Interface mutations in a minibinder against a DUF3850 domain-containing protein

The binder covers a surface of largely hydrophobic strands, bordered by loops and an acidic helix, on a DUF3850 domain-containing protein from a Desulfobacterales bacterium. All structures and outcomes described here come from computation, not measurement.

Target sequence: MKPGFHELKTWPEFFNDVWSGDKTFELRPDYDKRFKAGDLLKFKEWTKAGGYTGREITATVTFVMTRSLGMEAGWIIMSLSHFFLKPKDVDGWDED

Starting binder, 80 residues: SIFEAVIEEMVSTVPSEALRQELIRDGLEMLAGADDRLLELLRAAAANPGDEELERRAQRFFDKMMKAFSRLYRRKVREN

A model of the two together, with the target as the first chain:
């Protein structure tokens, strides 16, 4: 069975919380992606003014909570693990 | 409760039952009323599908509550 892979446009405020380790749960509408445990998420930091910043975080979905908690249909909460942080190009590093 | 389920999942890897129960109790006290507020925000977003601002507001509130609990969690685990 192959895990799903989802790229998520992510406002800087939420992105920074995942980056810092303060945020390990993600609340999102799931109208069409059908997130499940074992899936990989790529959070792509995005701003309205500048678009994608180049910072990315990959994480594994460890658990999905759905409407059984009284949430409106289509909203889910996911727990995350195995974070991999990709900074934007590191100028001094890449110049080698 | 939404936040109770999230807290229970977060603390499920803590081996001490006493610490787990302390975290659950303290987390629910810290987040009193948060379920009702989140449900209000989700209802507003569901009434206006695709409204990115309403979605962001629900996400922001959820993130704020989880950040508060995460700080409590880290402090108590570090102390034990």
């Amino acid at each position: 069975m192959k895990p799903g892979f989802h790229e998520l446009k992510t406002w800087p405020e939420f992105f920074n919380d995942v980056w810092s380790g303060d945020k390990t749960f993600e609340l999102r509408p799931d109208y069409d992606k059908r997130f499940k445990a074992g899936d990989l998420l790529k959070f792509k930091e995005w701003t309205k003014a500048g678009g994608y910043t180049g910072r990315e975080i990959t994480a594994t979905v460890t658990f999905v909570m759905t409407r059984s908690l009284g949430m409106e249909a289509g909203w889910i909460i996911m727990s995350l693990s195995h974070f991999f942080l990709k900074p934007k190009d590191v100028d001094g590093w890449d110049e080698d | 409760s939404i936040f109770e389920a999230v807290i229970e999942e977060m603390v499920s890897t803590v081996p001490s039952e006493a610490l787990r129960q302390e975290l659950i109790r303290d987390g629910l006290e810290m987040l009193a009323g948060a379920d009702d507020r989140l449900l209000e925000l989700l209802r507003a977003a569901a009434a206006n599908p695709g409204d990115e601002e309403l979605e962001r507001r629900a996400q922001r509130f959820f993130d704020k509550m989880m950040k508060a609990f995460s700080r409590l969690y880290r402090r108590k685990v570090r102390e034990n």

At the start, binder helix 1 lies against target Phe25, Phe63 and Met65, and helix 3 meets target Glu72 and Trp75. Helix 4 places Phe62 on target Phe25, Leu27 and Ile77, and forms salt bridges with target Glu13, Asp17, Asp22 and Lys23. Each step mutates the parent, the best design so far, and is compared with it. Residues belong to the binder unless assigned to the target.

1. Following mutation of alanine 5 to leucine, leucine 38 to glycine and phenylalanine 62 to tyrosine, the complex is predicted to be less stable. Leu5 exchanges target Leu69 for Arg67, and Tyr62 loses target Phe25. Gly38 gives up only a marginal contact, although glycine may also weaken helix 3. The three effects cannot be separated, and the parent is retained.

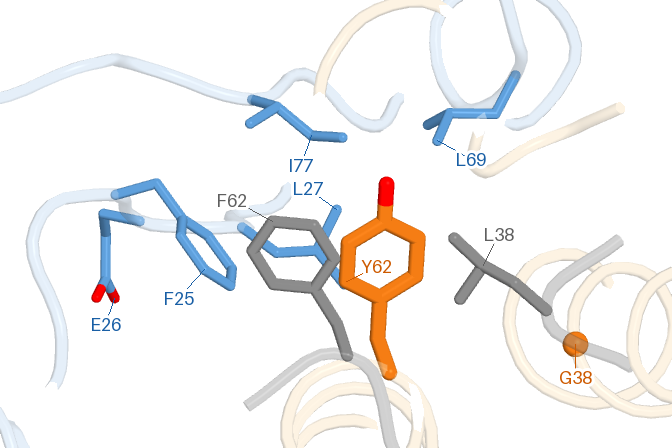
Phenylalanine 62 to tyrosine and leucine 38 to glycine, with old side chains gray, new ones orange, and target residues, including Phe25, Leu27 and Ile77, blue. Here and below, any dashes link polar atoms that lie close in one sampled model; a bond that most other predictions lack is treated as absent in the text.

2. The variant with valine 6 to tyrosine, glutamine 59 to tyrosine and serine 70 to lysine seems, in the model, to bind less strongly than the parent. Tyr59 reaches target Trp11 and Trp75 but lacks the glutamine's hydrogen bond to the target Leu27 backbone, and Tyr6 loses target Met65 and Ile77. A new bond from Lys70 to the target Gly21 backbone apparently does not compensate, and the variant is discarded.

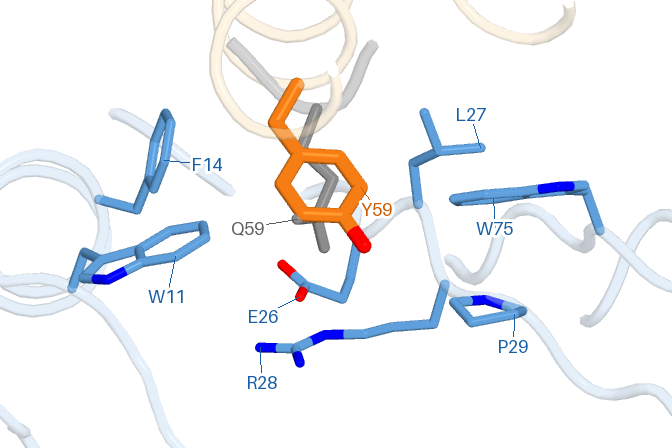
Glutamine 59 to tyrosine, with target Trp11, Phe14, Leu27 and Trp75.

3. The predicted outcome of methionine 10 to glutamate and glutamine 59 to phenylalanine is a loss of binding. Glu10 still rests on target Phe25, while Phe59, like the tyrosine, gains aromatic neighbours at the cost of the backbone hydrogen bond. The salt bridge from Arg56 to target Glu13 also disappears. Extra packing at position 59 may be a poor substitute for the polar contact, and the parent stands.

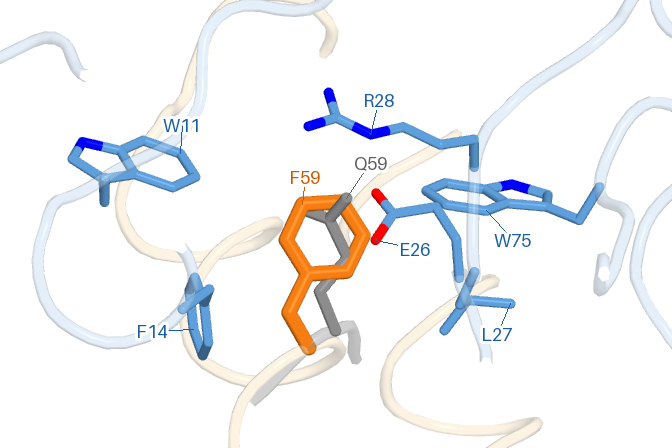
Glutamine 59 to phenylalanine, with target Trp11, Phe14, Leu27 and Trp75.

4. For alanine 46 to tryptophan, glutamate 55 to lysine and phenylalanine 62 to glutamine, the computed verdict is strongly detrimental. In the parent, Ala46 touches target Glu72, Glu55 touches target Trp75, and Phe62 covers the hydrophobic strands. The variant cannot be placed reliably on the target, so no new contacts are available to explain the result. It is discarded.

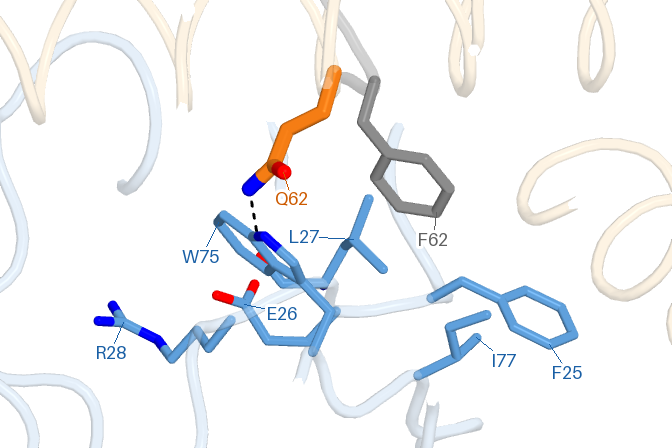
Phenylalanine 62 to glutamine, with target Phe25, Leu27 and Ile77.

5. Assessed for binding, the variant with alanine 46 to valine and phenylalanine 62 to tyrosine is predicted to be weaker than the parent. Val46 stays on target Glu72. Tyr62 keeps the ring's packing and adds a hydrogen bond to the backbone of target Phe25, but Met66 loses contact with that residue. The hydroxyl may disturb neighbouring packing, though its effect is not isolated. Neither mutation is kept.

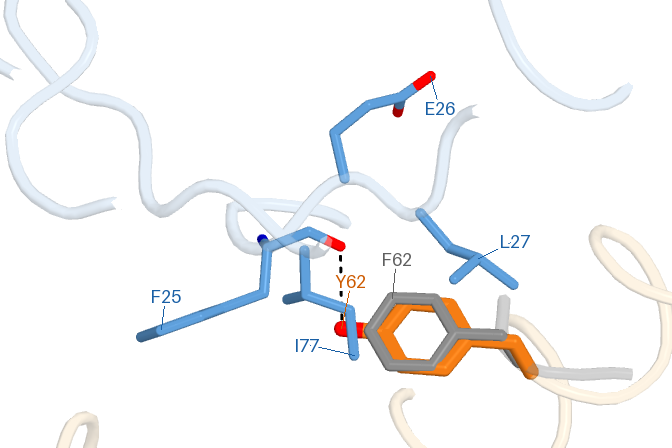
Phenylalanine 62 to tyrosine, with target Phe25, Glu26, Leu27 and Ile77.

6. Given alanine 46 to asparagine, predicted binding rises. Where alanine only touches target Glu72, Asn46 hydrogen-bonds to target Tyr31, Glu72 and Trp75 and to the target Ala73 backbone. An amide both donates and accepts hydrogen bonds, which probably suits this polar edge of the site. The gain belongs to this single mutation, and the variant becomes the parent.

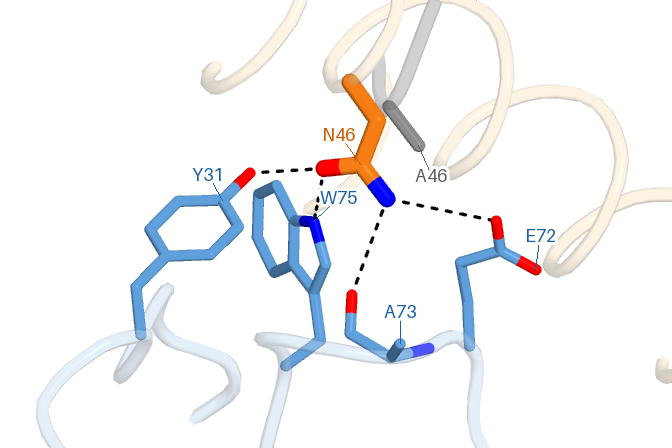
Alanine 46 to asparagine, with target Tyr31, Glu72, Ala73 and Trp75.

7. Following leucine 42 to glutamate, the modelled complex is about equally stable. Glu42, in helix 3, preserves the leucine's contacts with target Glu72 and Trp75 and adds a hydrogen bond to the backbone of the former. That bond may just offset the cost of bringing two acidic residues together. The parent keeps Leu42.

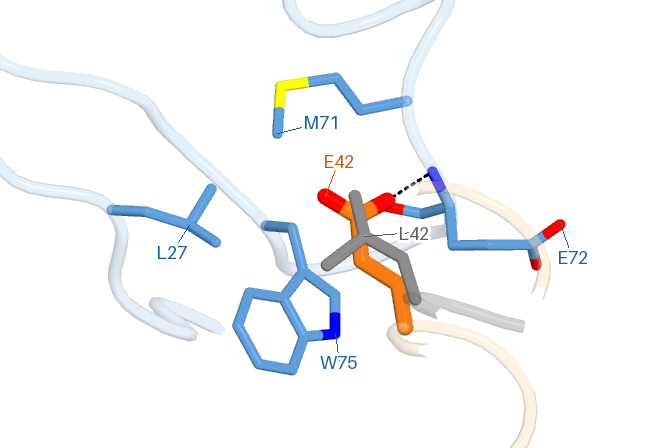
Leucine 42 to glutamate, with target Leu27, Met71, Glu72 and Trp75.

8. The variant with glutamate 9 to lysine, arginine 56 to glutamate and arginine 60 to serine appears, by prediction, to bind less strongly than the parent. Lys9 still lies on target Phe25 and Phe63. Both arginine salt bridges to target Glu13 vanish, however, along with most of the packing at position 56. Removing positive charge opposite the target's acidic helix is a plausible cause, and the parent is unchanged.

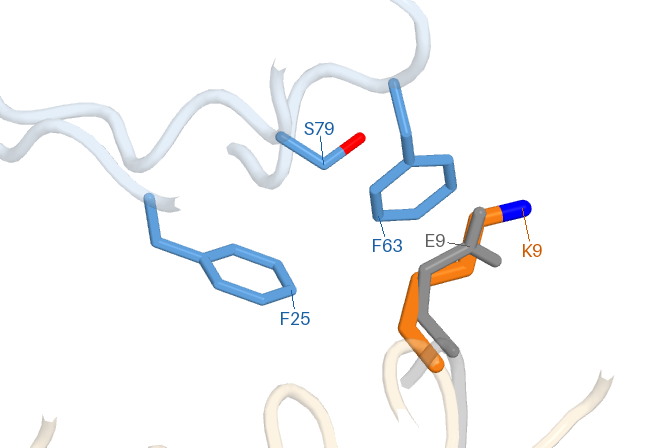
Glutamate 9 to lysine, with target Phe25, Phe63 and Ser79.

9. The computed outcome of leucine 39 to arginine and serine 70 to asparagine is no real change in binding. Arg39 replaces packing against target Glu72 with a salt bridge and bonds to the target Gly70 backbone, while Asn70 reaches the target Asp22 backbone. Ile2 and Val6 meanwhile lose target Gly70 and Met65, respectively, so gains and losses may cancel. The variant is not carried forward.

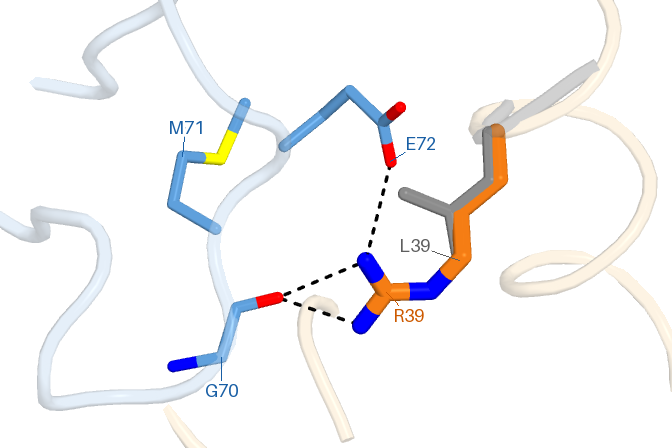
Leucine 39 to arginine, with target Gly70, Met71 and Glu72.

10. For leucine 39 to glutamate, glutamine 59 to glutamate and lysine 67 to glutamate, the predicted verdict is severely detrimental. Glu39 leaves target Glu72, and Glu67 cannot maintain the salt bridge to target Asp17. Glu59 loses the bond to the target Leu27 backbone and sits near target Glu26. Charge repulsion from this acidic surface probably contributes, and the parent is retained.

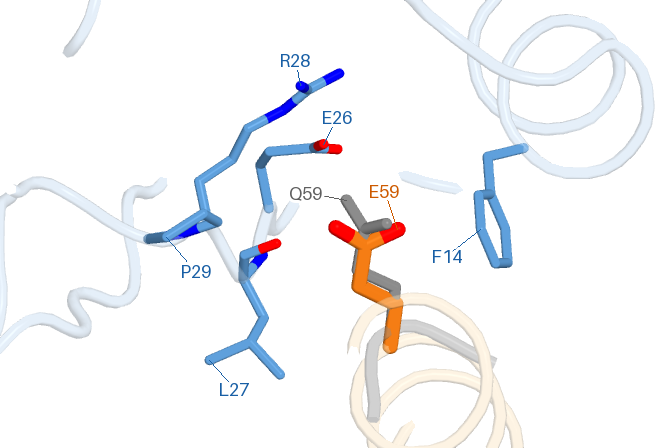
Glutamine 59 to glutamate, with target Phe14, Glu26 and Leu27.

11. When valine 6 to leucine, methionine 10 to arginine and serine 70 to asparagine are assessed together, the variant is predicted to bind more strongly than the parent. Leu6 keeps target Phe25, Met65 and Ile77, perhaps filling the space better, and Arg10 stays on target Phe25. Unlike the serine, which has no stable partner, Asn70 hydrogen-bonds to target Thr24 and the target Asp22 backbone. Asn70 also appears in the neutral step 9, so it cannot be credited alone. All three mutations enter the parent.

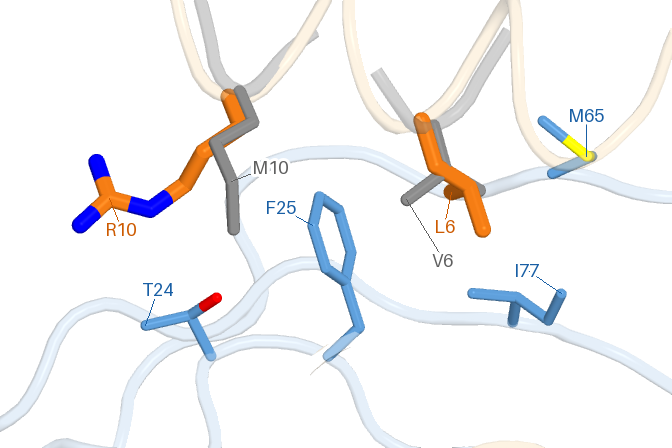
Valine 6 to leucine and methionine 10 to arginine, with target Thr24, Phe25, Met65 and Ile77.

12. Given alanine 5 to valine and arginine 71 to histidine, modelled binding rises. Ala5 only grazes target Met65 in the parent, whereas the larger Val5 sits against both target Phe63 and Met65. Position 71, previously unengaged, now hydrogen-bonds to target Asp22, and Arg74 gains a bond to the target Gly21 backbone. Either mutation may be responsible, and both are carried forward.

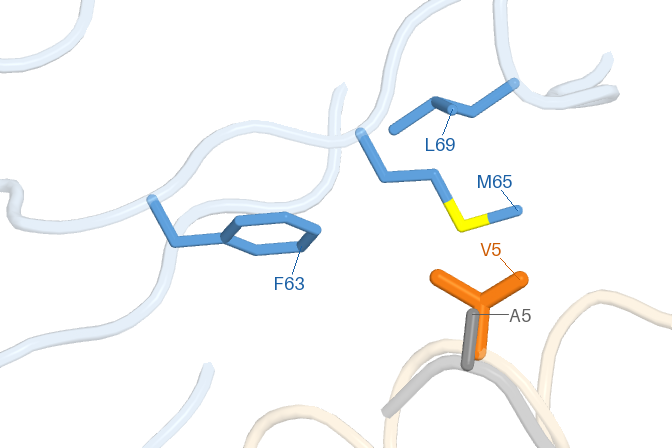
Alanine 5 to valine, with target Phe63, Met65 and Leu69.

13. Following asparagine 46 to histidine and phenylalanine 62 to aspartate, the complex is predicted to be far less stable. His46 touches target Glu72 but makes none of the asparagine's hydrogen bonds. Asp62 loses target Phe25 and Ile77 and brings a charge against the nonpolar target Leu27. Both changes are plausibly costly, and neither is kept.

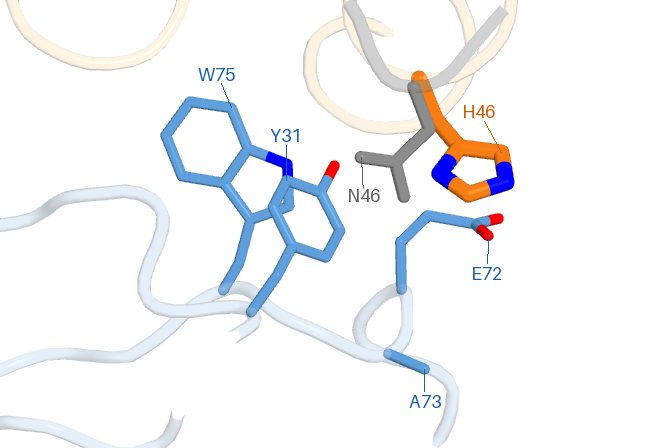
Asparagine 46 to histidine, with target Tyr31, Glu72, Ala73 and Trp75.

14. The variant with phenylalanine 62 to tyrosine and aspartate 63 to glutamate seems, as modelled, to bind much less strongly than the parent. Tyr62 retains the ring's partners. Glu63 keeps the salt bridge to target Lys23, but its acidic neighbour is now target Glu26 instead of Asp17. Elsewhere, Leu42 loses target Leu27, Ala45 loses target Trp75, and Arg56 loses its bridge to target Glu13. The modest changes at the mutated sites do not readily explain so large a drop. The parent stands.

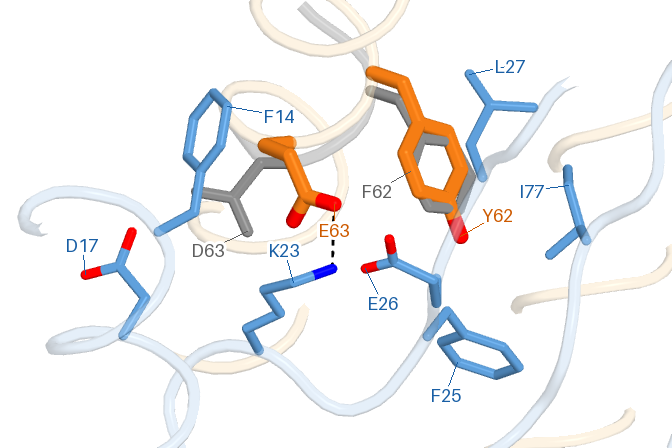
Aspartate 63 to glutamate and phenylalanine 62 to tyrosine, with target Asp17, Lys23, Phe25 and Glu26.

15. The expected outcome of aspartate 63 to serine, asparagine 70 to tyrosine and histidine 71 to phenylalanine is a large loss of binding. Ser63 hydrogen-bonds to target Asp17 but gives up the salt bridge to target Lys23, and Phe71 loses the bond to target Asp22. Tyr70 spreads along target Asp22 to Phe25, yet this broader contact apparently fails to make up for the polar losses. The variant is discarded.

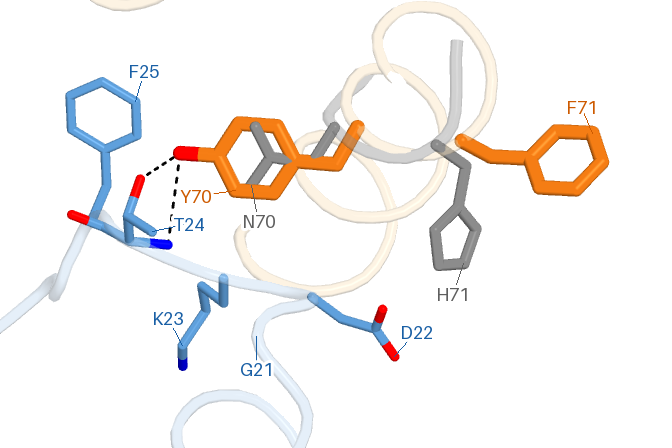
Asparagine 70 to tyrosine and histidine 71 to phenylalanine, with target Gly21 through Phe25.

16. For leucine 42 to lysine, the computed verdict is detrimental. Lys42 keeps target Trp75 but loses target Leu27 and Glu72, and Asn46 loses its bonds to target Tyr31 and Ala73. Since glutamate is tolerated here in an earlier parent, disrupted local contacts are a likelier cause than the mere presence of a charge. Leu42 is retained.

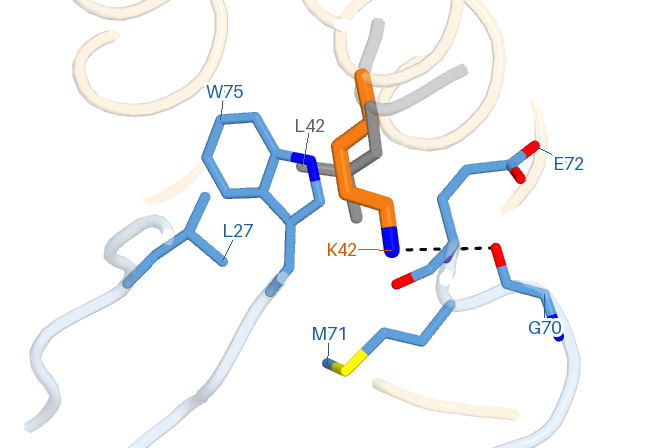
Leucine 42 to lysine, with target Leu27, Glu72 and Trp75.

The best design is the variant from step 12, which differs from the start by Val5, Leu6, Arg10, Asn46, Asn70 and His71. It is predicted to bind far better than the starting binder, and its interface is modelled with confidence.

Final binder: SIFEVLIEERVSTVPSEALRQELIRDGLEMLAGADDRLLELLRAANANPGDEELERRAQRFFDKMMKAFNHLYRRKVREN

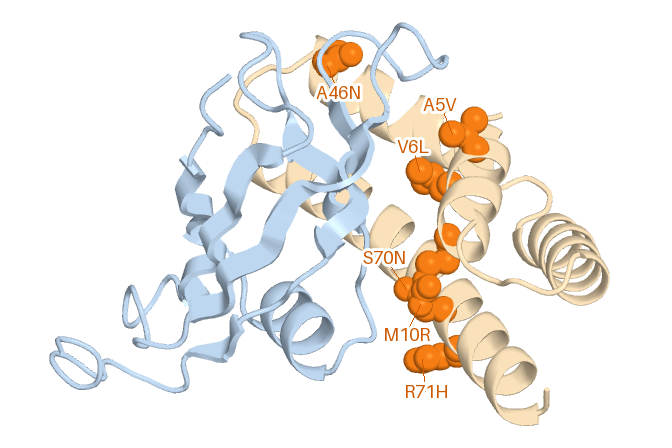
The whole final complex, with the target pale blue, the binder pale orange and the side chains that differ from the start as orange spheres.

Against this target, the predictions favor a hydrophobic centre with well-matched polar groups around it. Phe62, Met66 and the aliphatic Val5 and Leu6 cover the strand surface formed by target Phe25, Leu27, Phe63, Met65 and Ile77. Amides suit positions 46 and 59: Asn46, the only individually isolated gain, bonds to target Tyr31, Ala73 and Trp75, and Gln59 bonds to the target Leu27 backbone. Along helix 4, the favored design sets Arg56, Arg60 and Lys67 against target Glu13 and Asp17, Asp63 against target Lys23, and the hydrogen-bonding Asn70 and His71 at the target Asp22 loop.

The predictions disfavor lysine at position 42. With less certainty, because these mutations come in combinations, they also disfavor tyrosine, glutamine or aspartate at 62, aromatic residues at 46 or 59, replacement of Asp63, and acidic residues at 56, 59 or 67.